Mutational analysis of an antibody Fv against an Erwiniaceae FxLYD domain-containing protein

The target was an FxLYD domain-containing protein from Erwiniaceae, and its site comprised several strands and neighbouring loops. All structures and binding outcomes were predictions, with no experimental measurements behind them.

Target sequence: MKKIFTGVMLGLIVASTGAYADVNNPHAKVTDLHTAKDSNGISYVDGLVQNTSDHVLTMMAVKVNLLKNGVVVADTIGMAQNIQPEQSWKLHAAYPDTDKPDTFQVTEVMTLPH

Starting Fv, numbered sequentially along each chain: VH: DVQLQESGPSLVKPSQTLSLTCSVTGDSITNDYWSWIRKFPGNRLEYMGYVPSDGFTYYNPSLKSRISITRDTSKNQYYLDLNSVTTEDTATYYCANGMGAYWGQGTLVTVSA VL: DIVLTQSPATLSVTPGNSVSLSCRASQSVSSRLHWYQQKSHESPRLLIKFASESLSGIPSRFSGSGSGTDFTLSINSVETEDFGMYFCQQSASALYTFGGGTKLEIK

The predicted pose of the binder on its target:
């Protein structure tokens, strides 16, 4: 199942019941995940995302929940398109930080074509 | 201190291509998303499209057949091409980063015979 | 397209008084609604991100509220440098859109 995702900043609205990815997507490697805040006070989830498949991925996306004391208080998504085999892109996903999240969890790593 | 600067012609004739450059200093354009936004006479703002650090450029569907946004990472610049302009494309054109924390100063482009 | 309707179109205020500016979305944008100020001959300035979160350096008299479809920018004790245009912008869909703006002017 793939829900229509409102709020995607660079987004492709993705709605599908049969094309969703799970957290352990074999066509993607996500590393160096952390939060950062820029000089304007905008908070981001940053990381490095690699196409580990042998073909072009027309879309890659990483969905992240932000948590405070184990409770989801925000979410965000980073997307990139047309990533060549073995190519990497920088995840840089802005999120609301009013509730002062103290941790995050990746909930979905999507690739198309599968 | 990230800074953006638009450059290009201030006057374009109908049916020609409007071409603009955004020069970015203080950060690499590979570190963010970058957009073109225009403000029409009468204060209406319109997102034209954006280019991520890598991959697919998103275009406003109303412009889809006429617009191209490209980048050159070696020059730290990104570009707008708008084909087949009419007087209705007269606007102030801005470049900005993805969250809109940094904007160029804007450049007025007039489309006139 | 998500249409953002701002009201009033023009708001006249005496400095020192407080005002509220409305932005209504044609469908839910959750909290992905942002506020910009644009003074004459200047570029837009991001004031509030994600409905209620002020950017660094924004005076505390500016605040945002709302979620879903109804959003408000409040300015407590308006100062003379606050006059200008105010725009809301949503990032809930792939096509980002702006509201039509509210002009804040001296009464």
């Amino acid at each position: 199942m793939k829900k229509i995702f409102t709020g995607v900043m660079l987004g492709l609205i993705v709605a599908s019941t049969g094309a969703y990815a799970d957290v352990n997507n074999p066509h993607a490697k996500v590393t160096d995940l952390h939060t950062a805040k820029d000089s304007n006070g905008i908070s981001y989830v940053d990381g490095l995302v690699q196409n580990t498949s042998d073909h072009v991925l027309t879309m890659m996306a990483v969905k992240v929940n932000l948590l405070k004391n184990g409770v989801v208080v925000a979410d965000t998504i980073g997307m990139a398109q047309n990533i060549q085999p073995e190519q990497s892109w920088k995840l840089h996903a802005a999120y609301p930080d009013t509730d002062k999240p103290d941790t995050f969890q990746v909930t979905e790593v999507m690739t198309l074509p599968h | 201190d990230v800074q953006l600067q638009e450059s290009g012609p201030s006057l374009v004739k109908p049916s020609q291509t409007l071409s603009l450059t955004c020069s970015v200093t203080g950060d690499s354009i590979t570190n963010d998303y970058w957009s073109w936004i225009r403000k029409f006479p009468g204060n209406r703002l319109e997102y034209m499209g954006y280019v991520p650090s890598d991959g697919f450029t998103y275009y406003n569907p109303s412009l889809k057949s006429r617009i191209s946004i490209t980048r050159d990472t070696s020059k730290n610049q990104y570009y707008l091409d708008l084909n087949s302009v009419t007087t209705e494309d007269t606007a102030t054109y801005y470049c900005a980063n993805g969250m809109g924390a940094y904007w160029g100063q804007g450049t007025l482009v007039t489309v006139s015979a | 397209d998500i249409v953002l309707t701002q009201s009033p179109a023009t708001l006249s205020v005496t400095p020192g008084n407080s005002v509220s500016l409305s932005c209504r979305a044609s469908q839910s944008v959750s909290s992905r609604l942002h506020w910009y100020q644009q003074k004459s001959h200047e570029s837009p300035r991001l004031l509030i991100k994600f409905a209620s979160e002020s950017l660094s350096g924004i005076p505390s008299r500016f605040s945002g509220s709302g979620s879903g479809t109804d959003f408000t920018l409040s300015i407590n004790s308006v100062e003379t440098e606050d006059f200008g245009m105010y725009f809301c912008q949503q990032s809930a869909s792939a096509l980002y859109t702006f509201g039509g703006g509210t002009k804040l002017e001296i009464k």

Initially, heavy-chain M99 lay against target I42, Y44 and A94, heavy-chain F56 met target Q81, and heavy-chain Y102 hydrogen-bonded to target S39 and N40. Light-chain K49, F50 and E53 covered target residues A94 to T98. Each mutant was made from and compared with the baseline, the best design up to that point.

Light-chain E53S was expected to lower affinity sharply. The CDR-L2 glutamate had rested on target P96, D97 and T98, hydrogen-bonding to the D97 and T98 backbone and the T98 side chain. The mutant could not be placed reliably. Serine was probably too short to keep these bonds, a loss that outweighed any relief from repulsion by target D97.

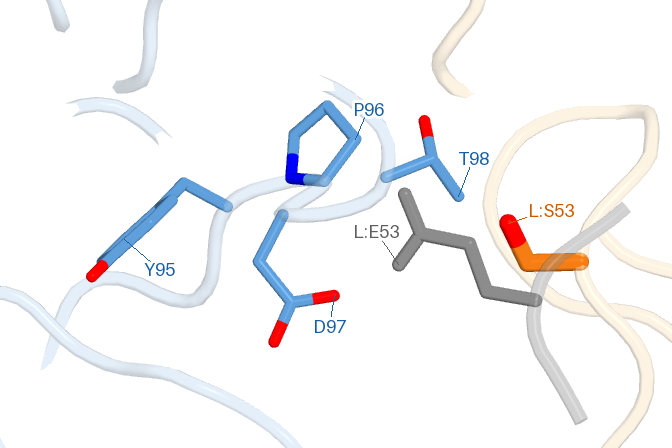
Light-chain E53S beside target Y95 to T98, with the old side chain gray, the new one orange and target residues blue. Each close-up shows one of several predicted models, with close polar atoms joined by dashes; the text counts only contacts that most of the models share.

With light-chain A94M, modelled binding rose. Alanine at this CDR-L3 position had made no steady contact, whereas methionine reached target M79 and Q81, and the pose shifted. The longer, flexible side chain plausibly buried more nonpolar strand surface. This mutant became the baseline.

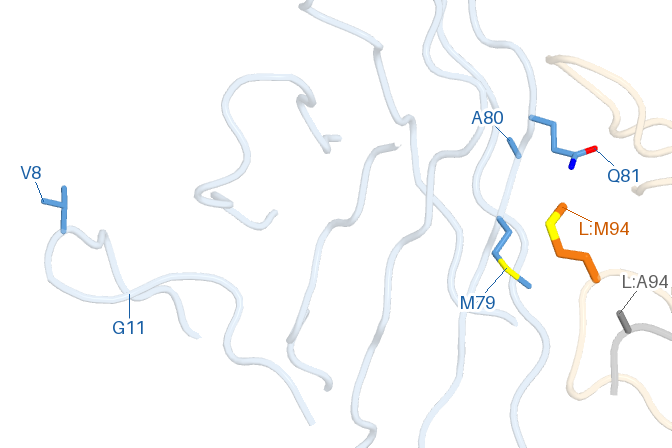
Light-chain A94M with target V8, G11, M79, A80 and Q81.

The light-chain S93F mutant's predicted grip was far looser. The CDR-L3 serine had only grazed target M79, and phenylalanine left the binding mode uncertain. So slight a contact did not explain the loss, although a bulky ring may have disturbed the loop.

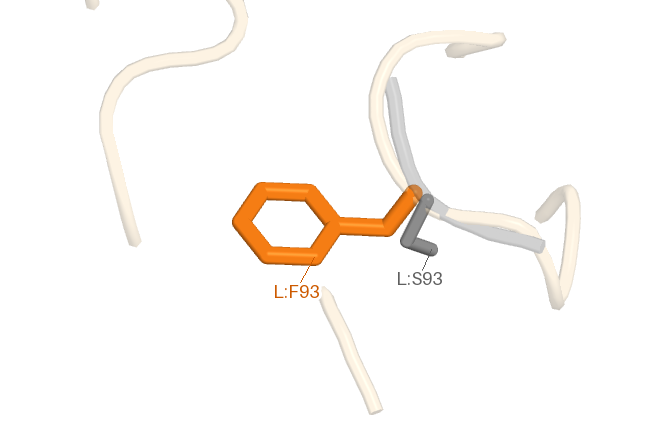
Light-chain S93F, laid onto the baseline pose.

Heavy-chain M99F+A101G was expected to raise affinity. In CDR-H3, F99 kept the packing on target I42 and A94 but not Y44, while G101 replaced alanine's packing on target N40 with a hydrogen bond from its backbone. Heavy-chain D54 gained bonds to the backbone of target W89 and K90, although heavy-chain Y102 lost its bond to target N40. A rigid ring and a flexible glycine may have seated the loop better, but their effects were not separated. Both entered the baseline.

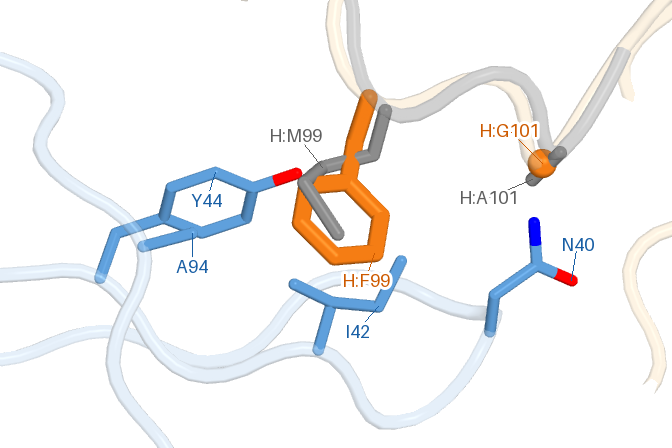
Heavy-chain M99F+A101G with target N40, I42, Y44 and A94.

With heavy-chain F99W + light-chain L55I+M94F, computed binding dropped steeply. The old residues had respectively packed against target I42 and A94, brushed target N40, and covered target M79 and Q81. No dependable complex emerged. Either larger ring could have crowded its patch, but no single cause was established.

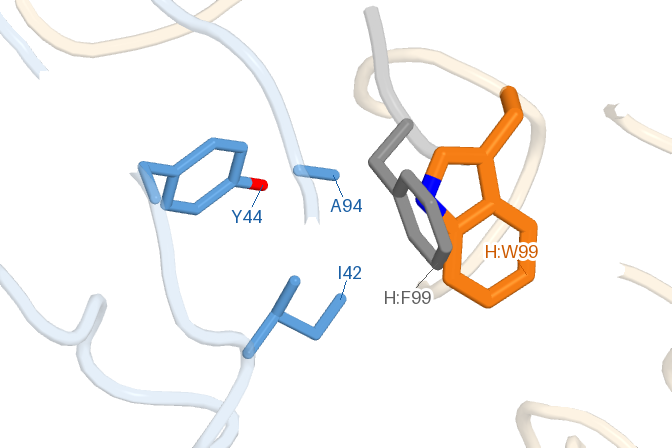
Heavy-chain F99W with target I42, Y44 and A94.

The modelled hold of heavy-chain G101A + light-chain M94F was much weaker. The mutant had no well-defined pose in which to assess the glycine's former bond to target N40 or the methionine's packing on target M79 and Q81. Because earlier baselines had tolerated heavy-chain A101, the rigid phenylalanine was the likelier cause, though it was not isolated.

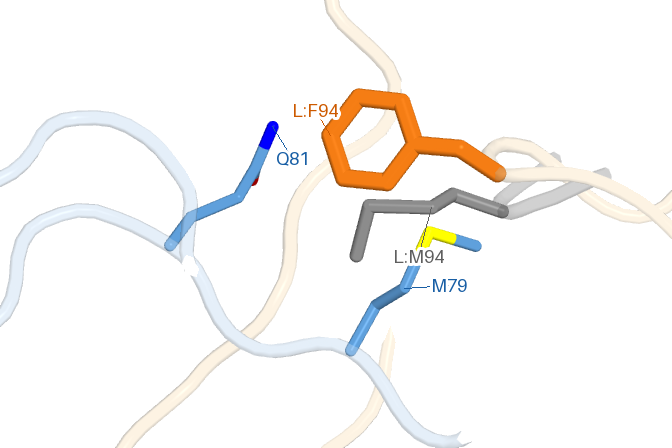
Light-chain M94F with target M79 and Q81.

Heavy-chain F56L + light-chain F50L was expected to reduce affinity greatly. In the baseline, heavy-chain F56 lay on target I83, Q87 and W89, and light-chain F50 on target A94, Y95 and P96. With both rings removed, the Fv could not be positioned with confidence, perhaps because leucine offered too little flat surface at one or both patches.

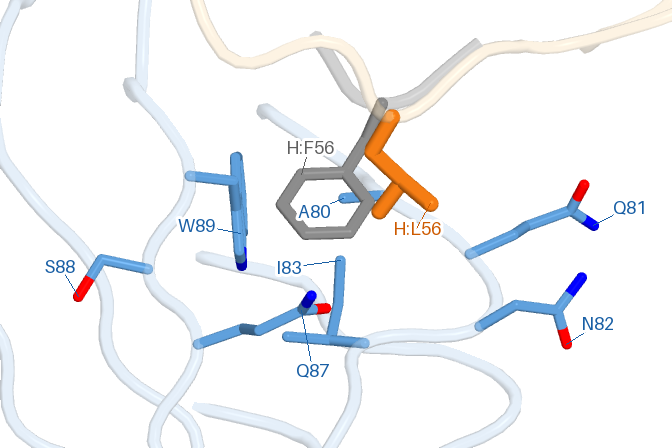
Heavy-chain F56L, laid onto the baseline pose, near target I83, Q87 and W89.

With heavy-chain Y58F, predicted binding held about steady. Packing of this CDR-H2 ring on target Q81 became marginal, and heavy-chain D54 lost its contacts with target W89. The hydroxyl appeared dispensable, but the baseline was unchanged.

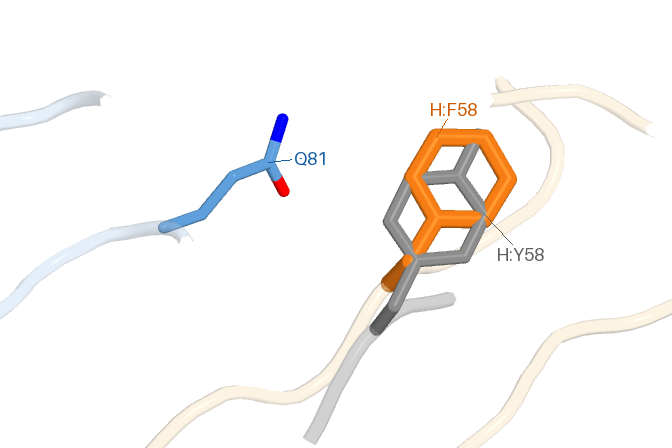
Heavy-chain Y58F with target Q81.

The computed grip of heavy-chain Y102F + light-chain R32L was far looser. Heavy-chain F102 still rested on target N40 but lost the hydrogen bond to target S39. In CDR-L1, leucine exchanged arginine's bonds to target T76 and the D75 backbone for packing on target I77. The pose shifted, moving heavy-chain D32 from target H92 to S39. The new contacts apparently did not compensate for the lost polar anchors.

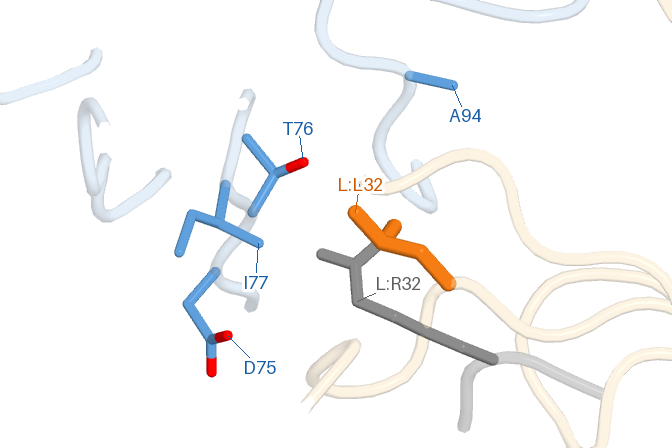
Light-chain R32L with target D75, T76, I77 and A94.

Heavy-chain F56L alone was expected to leave affinity roughly intact. Leucine kept target I83 and Q87 and traded W89 for N82, while heavy-chain D54 lost its bonds to the target backbone. The mutation was not retained, but its tolerance implicated light-chain F50L in the earlier paired loss.

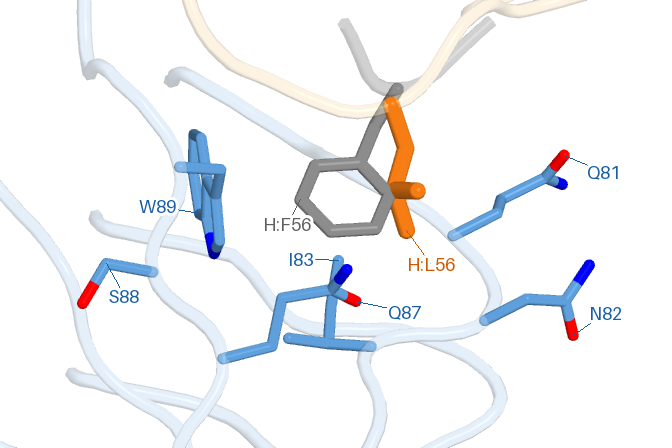
Heavy-chain F56L with target N82, I83, Q87 and W89.

With light-chain F50P+L55I, modelled binding fell sharply. Light-chain F50 had covered target A94 to P96, whereas L55 had scarcely reached target N40, and no reliable arrangement was found for the mutant. Proline, which removed the ring and constrained the CDR-L2 backbone, was the more plausible cause.

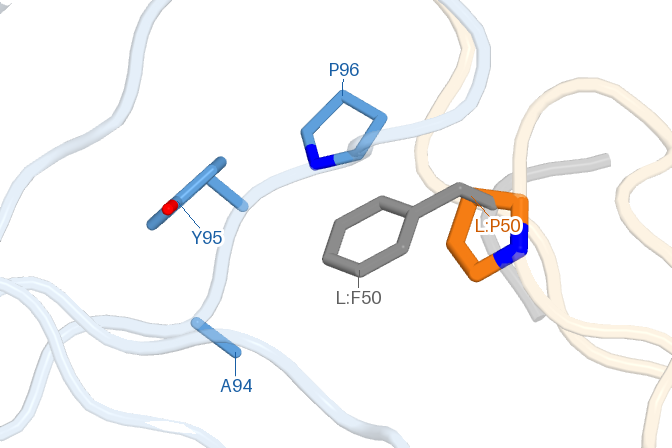
Light-chain F50P, laid onto the baseline pose, with target A94, Y95 and P96.

The predicted hold of heavy-chain G101H + light-chain E53N was much weaker. Its placement was unresolved. Histidine may have crowded target N40 where glycine had bonded, and asparagine may have fallen short of glutamate's partners, target D97 and T98.

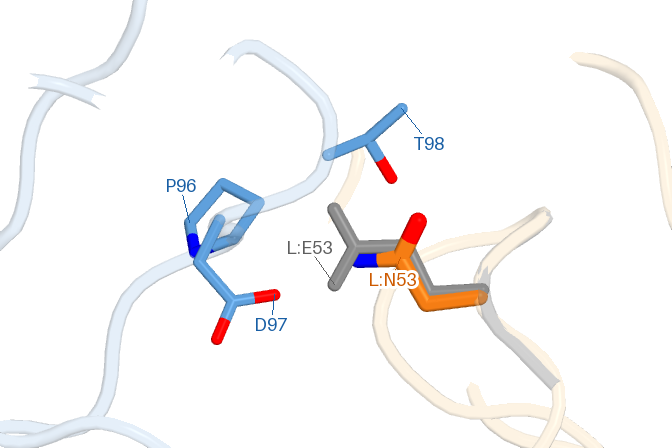
Light-chain E53N, laid onto the baseline pose, with target P96, D97 and T98.

Heavy-chain F56P+Y58F + light-chain S93G was expected to raise affinity. Heavy-chain P56 kept target I83 and Q87 but released W89, heavy-chain F58 stayed against target Q81, and light-chain G93 lightly touched target M79. Heavy-chain D54 replaced its earlier hydrogen bonds with a backbone-to-backbone bond to target K90. Proline may have shaped CDR-H2 to pair with that strand, although no mutation could be credited individually. All three entered the baseline.

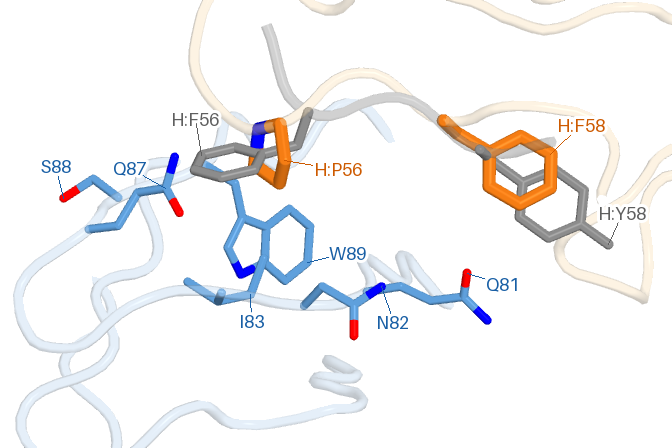
Heavy-chain F56P+Y58F with target Q81, I83, Q87 and W89.

With heavy-chain Y33W+F99S + light-chain E53Q, computed binding dropped greatly. In CDR-H1, W33 kept the packing on target H92 and added a bond to the target K90 backbone. Heavy-chain S99 bonded to target Y44 but gave up I42 and A94. Light-chain Q53 lost the bonds to target D97 and T98, and light-chain K49 lost its salt bridge to target D97. The added hydrogen bonds seemed a poor substitute for the nonpolar packing and the loop network.

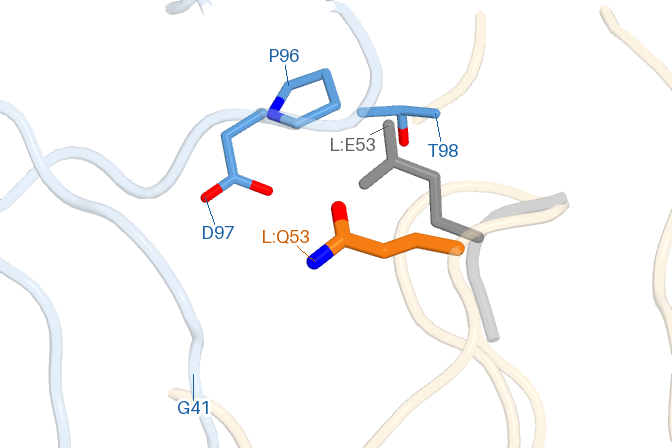
Light-chain E53Q with target G41, P96, D97 and T98.

The modelled grip of heavy-chain F58Q + light-chain E53H was far looser. The mutations removed the ring on target Q81 and the carboxylate at target D97 and T98, and no trustworthy pose remained. Histidine probably could not reproduce glutamate's bonding geometry, though the lost ring may also have mattered.

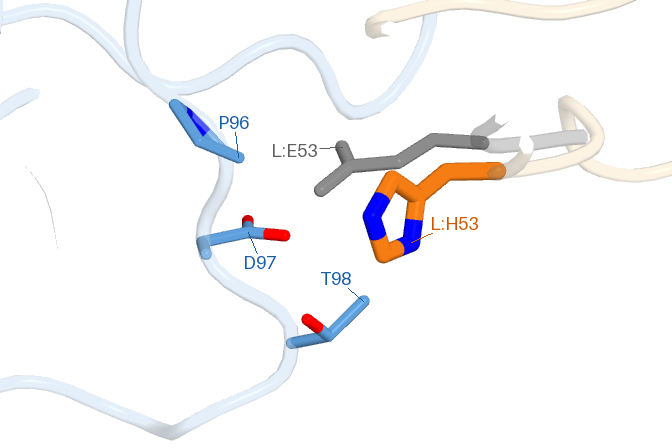
Light-chain E53H with target P96, D97 and T98.

Heavy-chain Y102K + light-chain E53T was expected to lower affinity severely. The tyrosine had lain against target D38 and N40 and bonded to S39 and the N40 backbone, while the glutamate had held target P96 to T98. The mutant's orientation was uncertain, plausibly because anchors on both loops were removed together.

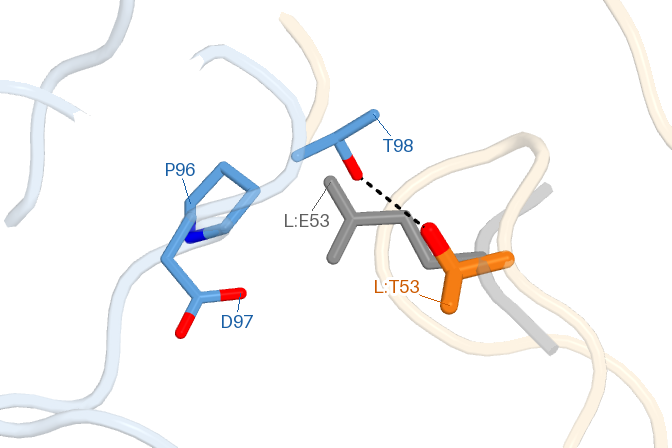
Light-chain E53T with target P96, D97 and T98.

With light-chain R32Y, predicted binding dropped, though less drastically. Arginine had bonded to target T76, whereas tyrosine bonded to the target D75 side chain and the backbone of D75 and T76. These contacts did not explain the decline, although losing a positive charge near the acidic D75 may have contributed.

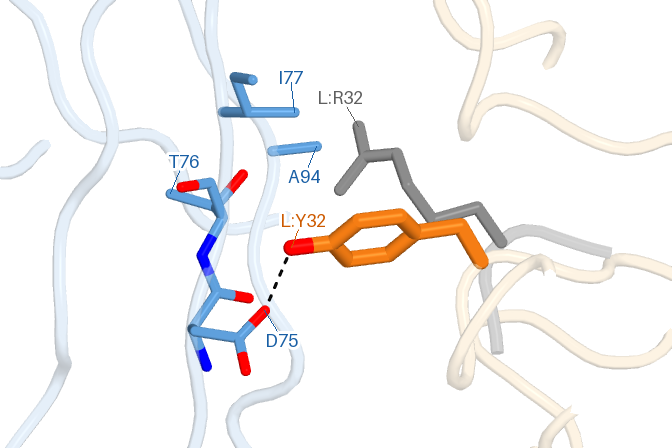
Light-chain R32Y with target D75, T76, I77 and A94.

The best design overall carried heavy-chain F56P+Y58F+M99F+A101G and light-chain S93G+A94M. Its interface was modelled with confidence, and it was predicted to bind far better than the starting Fv.

Final sequence: VH: DVQLQESGPSLVKPSQTLSLTCSVTGDSITNDYWSWIRKFPGNRLEYMGYVPSDGPTFYNPSLKSRISITRDTSKNQYYLDLNSVTTEDTATYYCANGFGGYWGQGTLVTVSA VL: DIVLTQSPATLSVTPGNSVSLSCRASQSVSSRLHWYQQKSHESPRLLIKFASESLSGIPSRFSGSGSGTDFTLSINSVETEDFGMYFCQQSAGMLYTFGGGTKLEIK

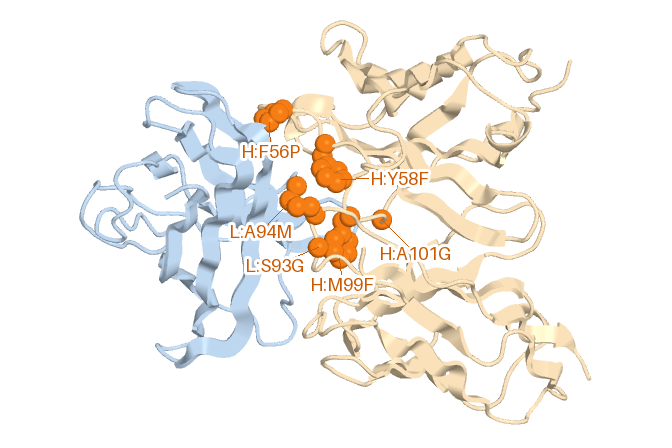
The final complex, with the target pale blue, the binder pale orange and side chains that differ from the start as orange spheres.

Overall, the predictions favored polar anchors on the target's loops and nonpolar packing on its strands. At target A94 to T98, they favored light-chain glutamate at 53, an aromatic ring at 50 and a salt-bridging lysine at 49. Around target D38 to I42, they favored heavy-chain phenylalanine at 99, glycine at 101 and a hydrogen-bonding tyrosine at 102. Along the strands, they favored a flexible light-chain methionine at 94 against target M79 and Q81, light-chain arginine at 32 near target T76, and heavy-chain P56 and F58 alongside backbone pairing between heavy-chain D54 and target K90.

The predictions disfavored every mutant that replaced light-chain E53, as well as those with phenylalanine at light-chain 93 or 94, no ring at light-chain 50, or serine or tryptophan at heavy-chain 99. Among the losses, only light-chain E53S, S93F and R32Y were tested alone, so the other warnings rested on combined mutations.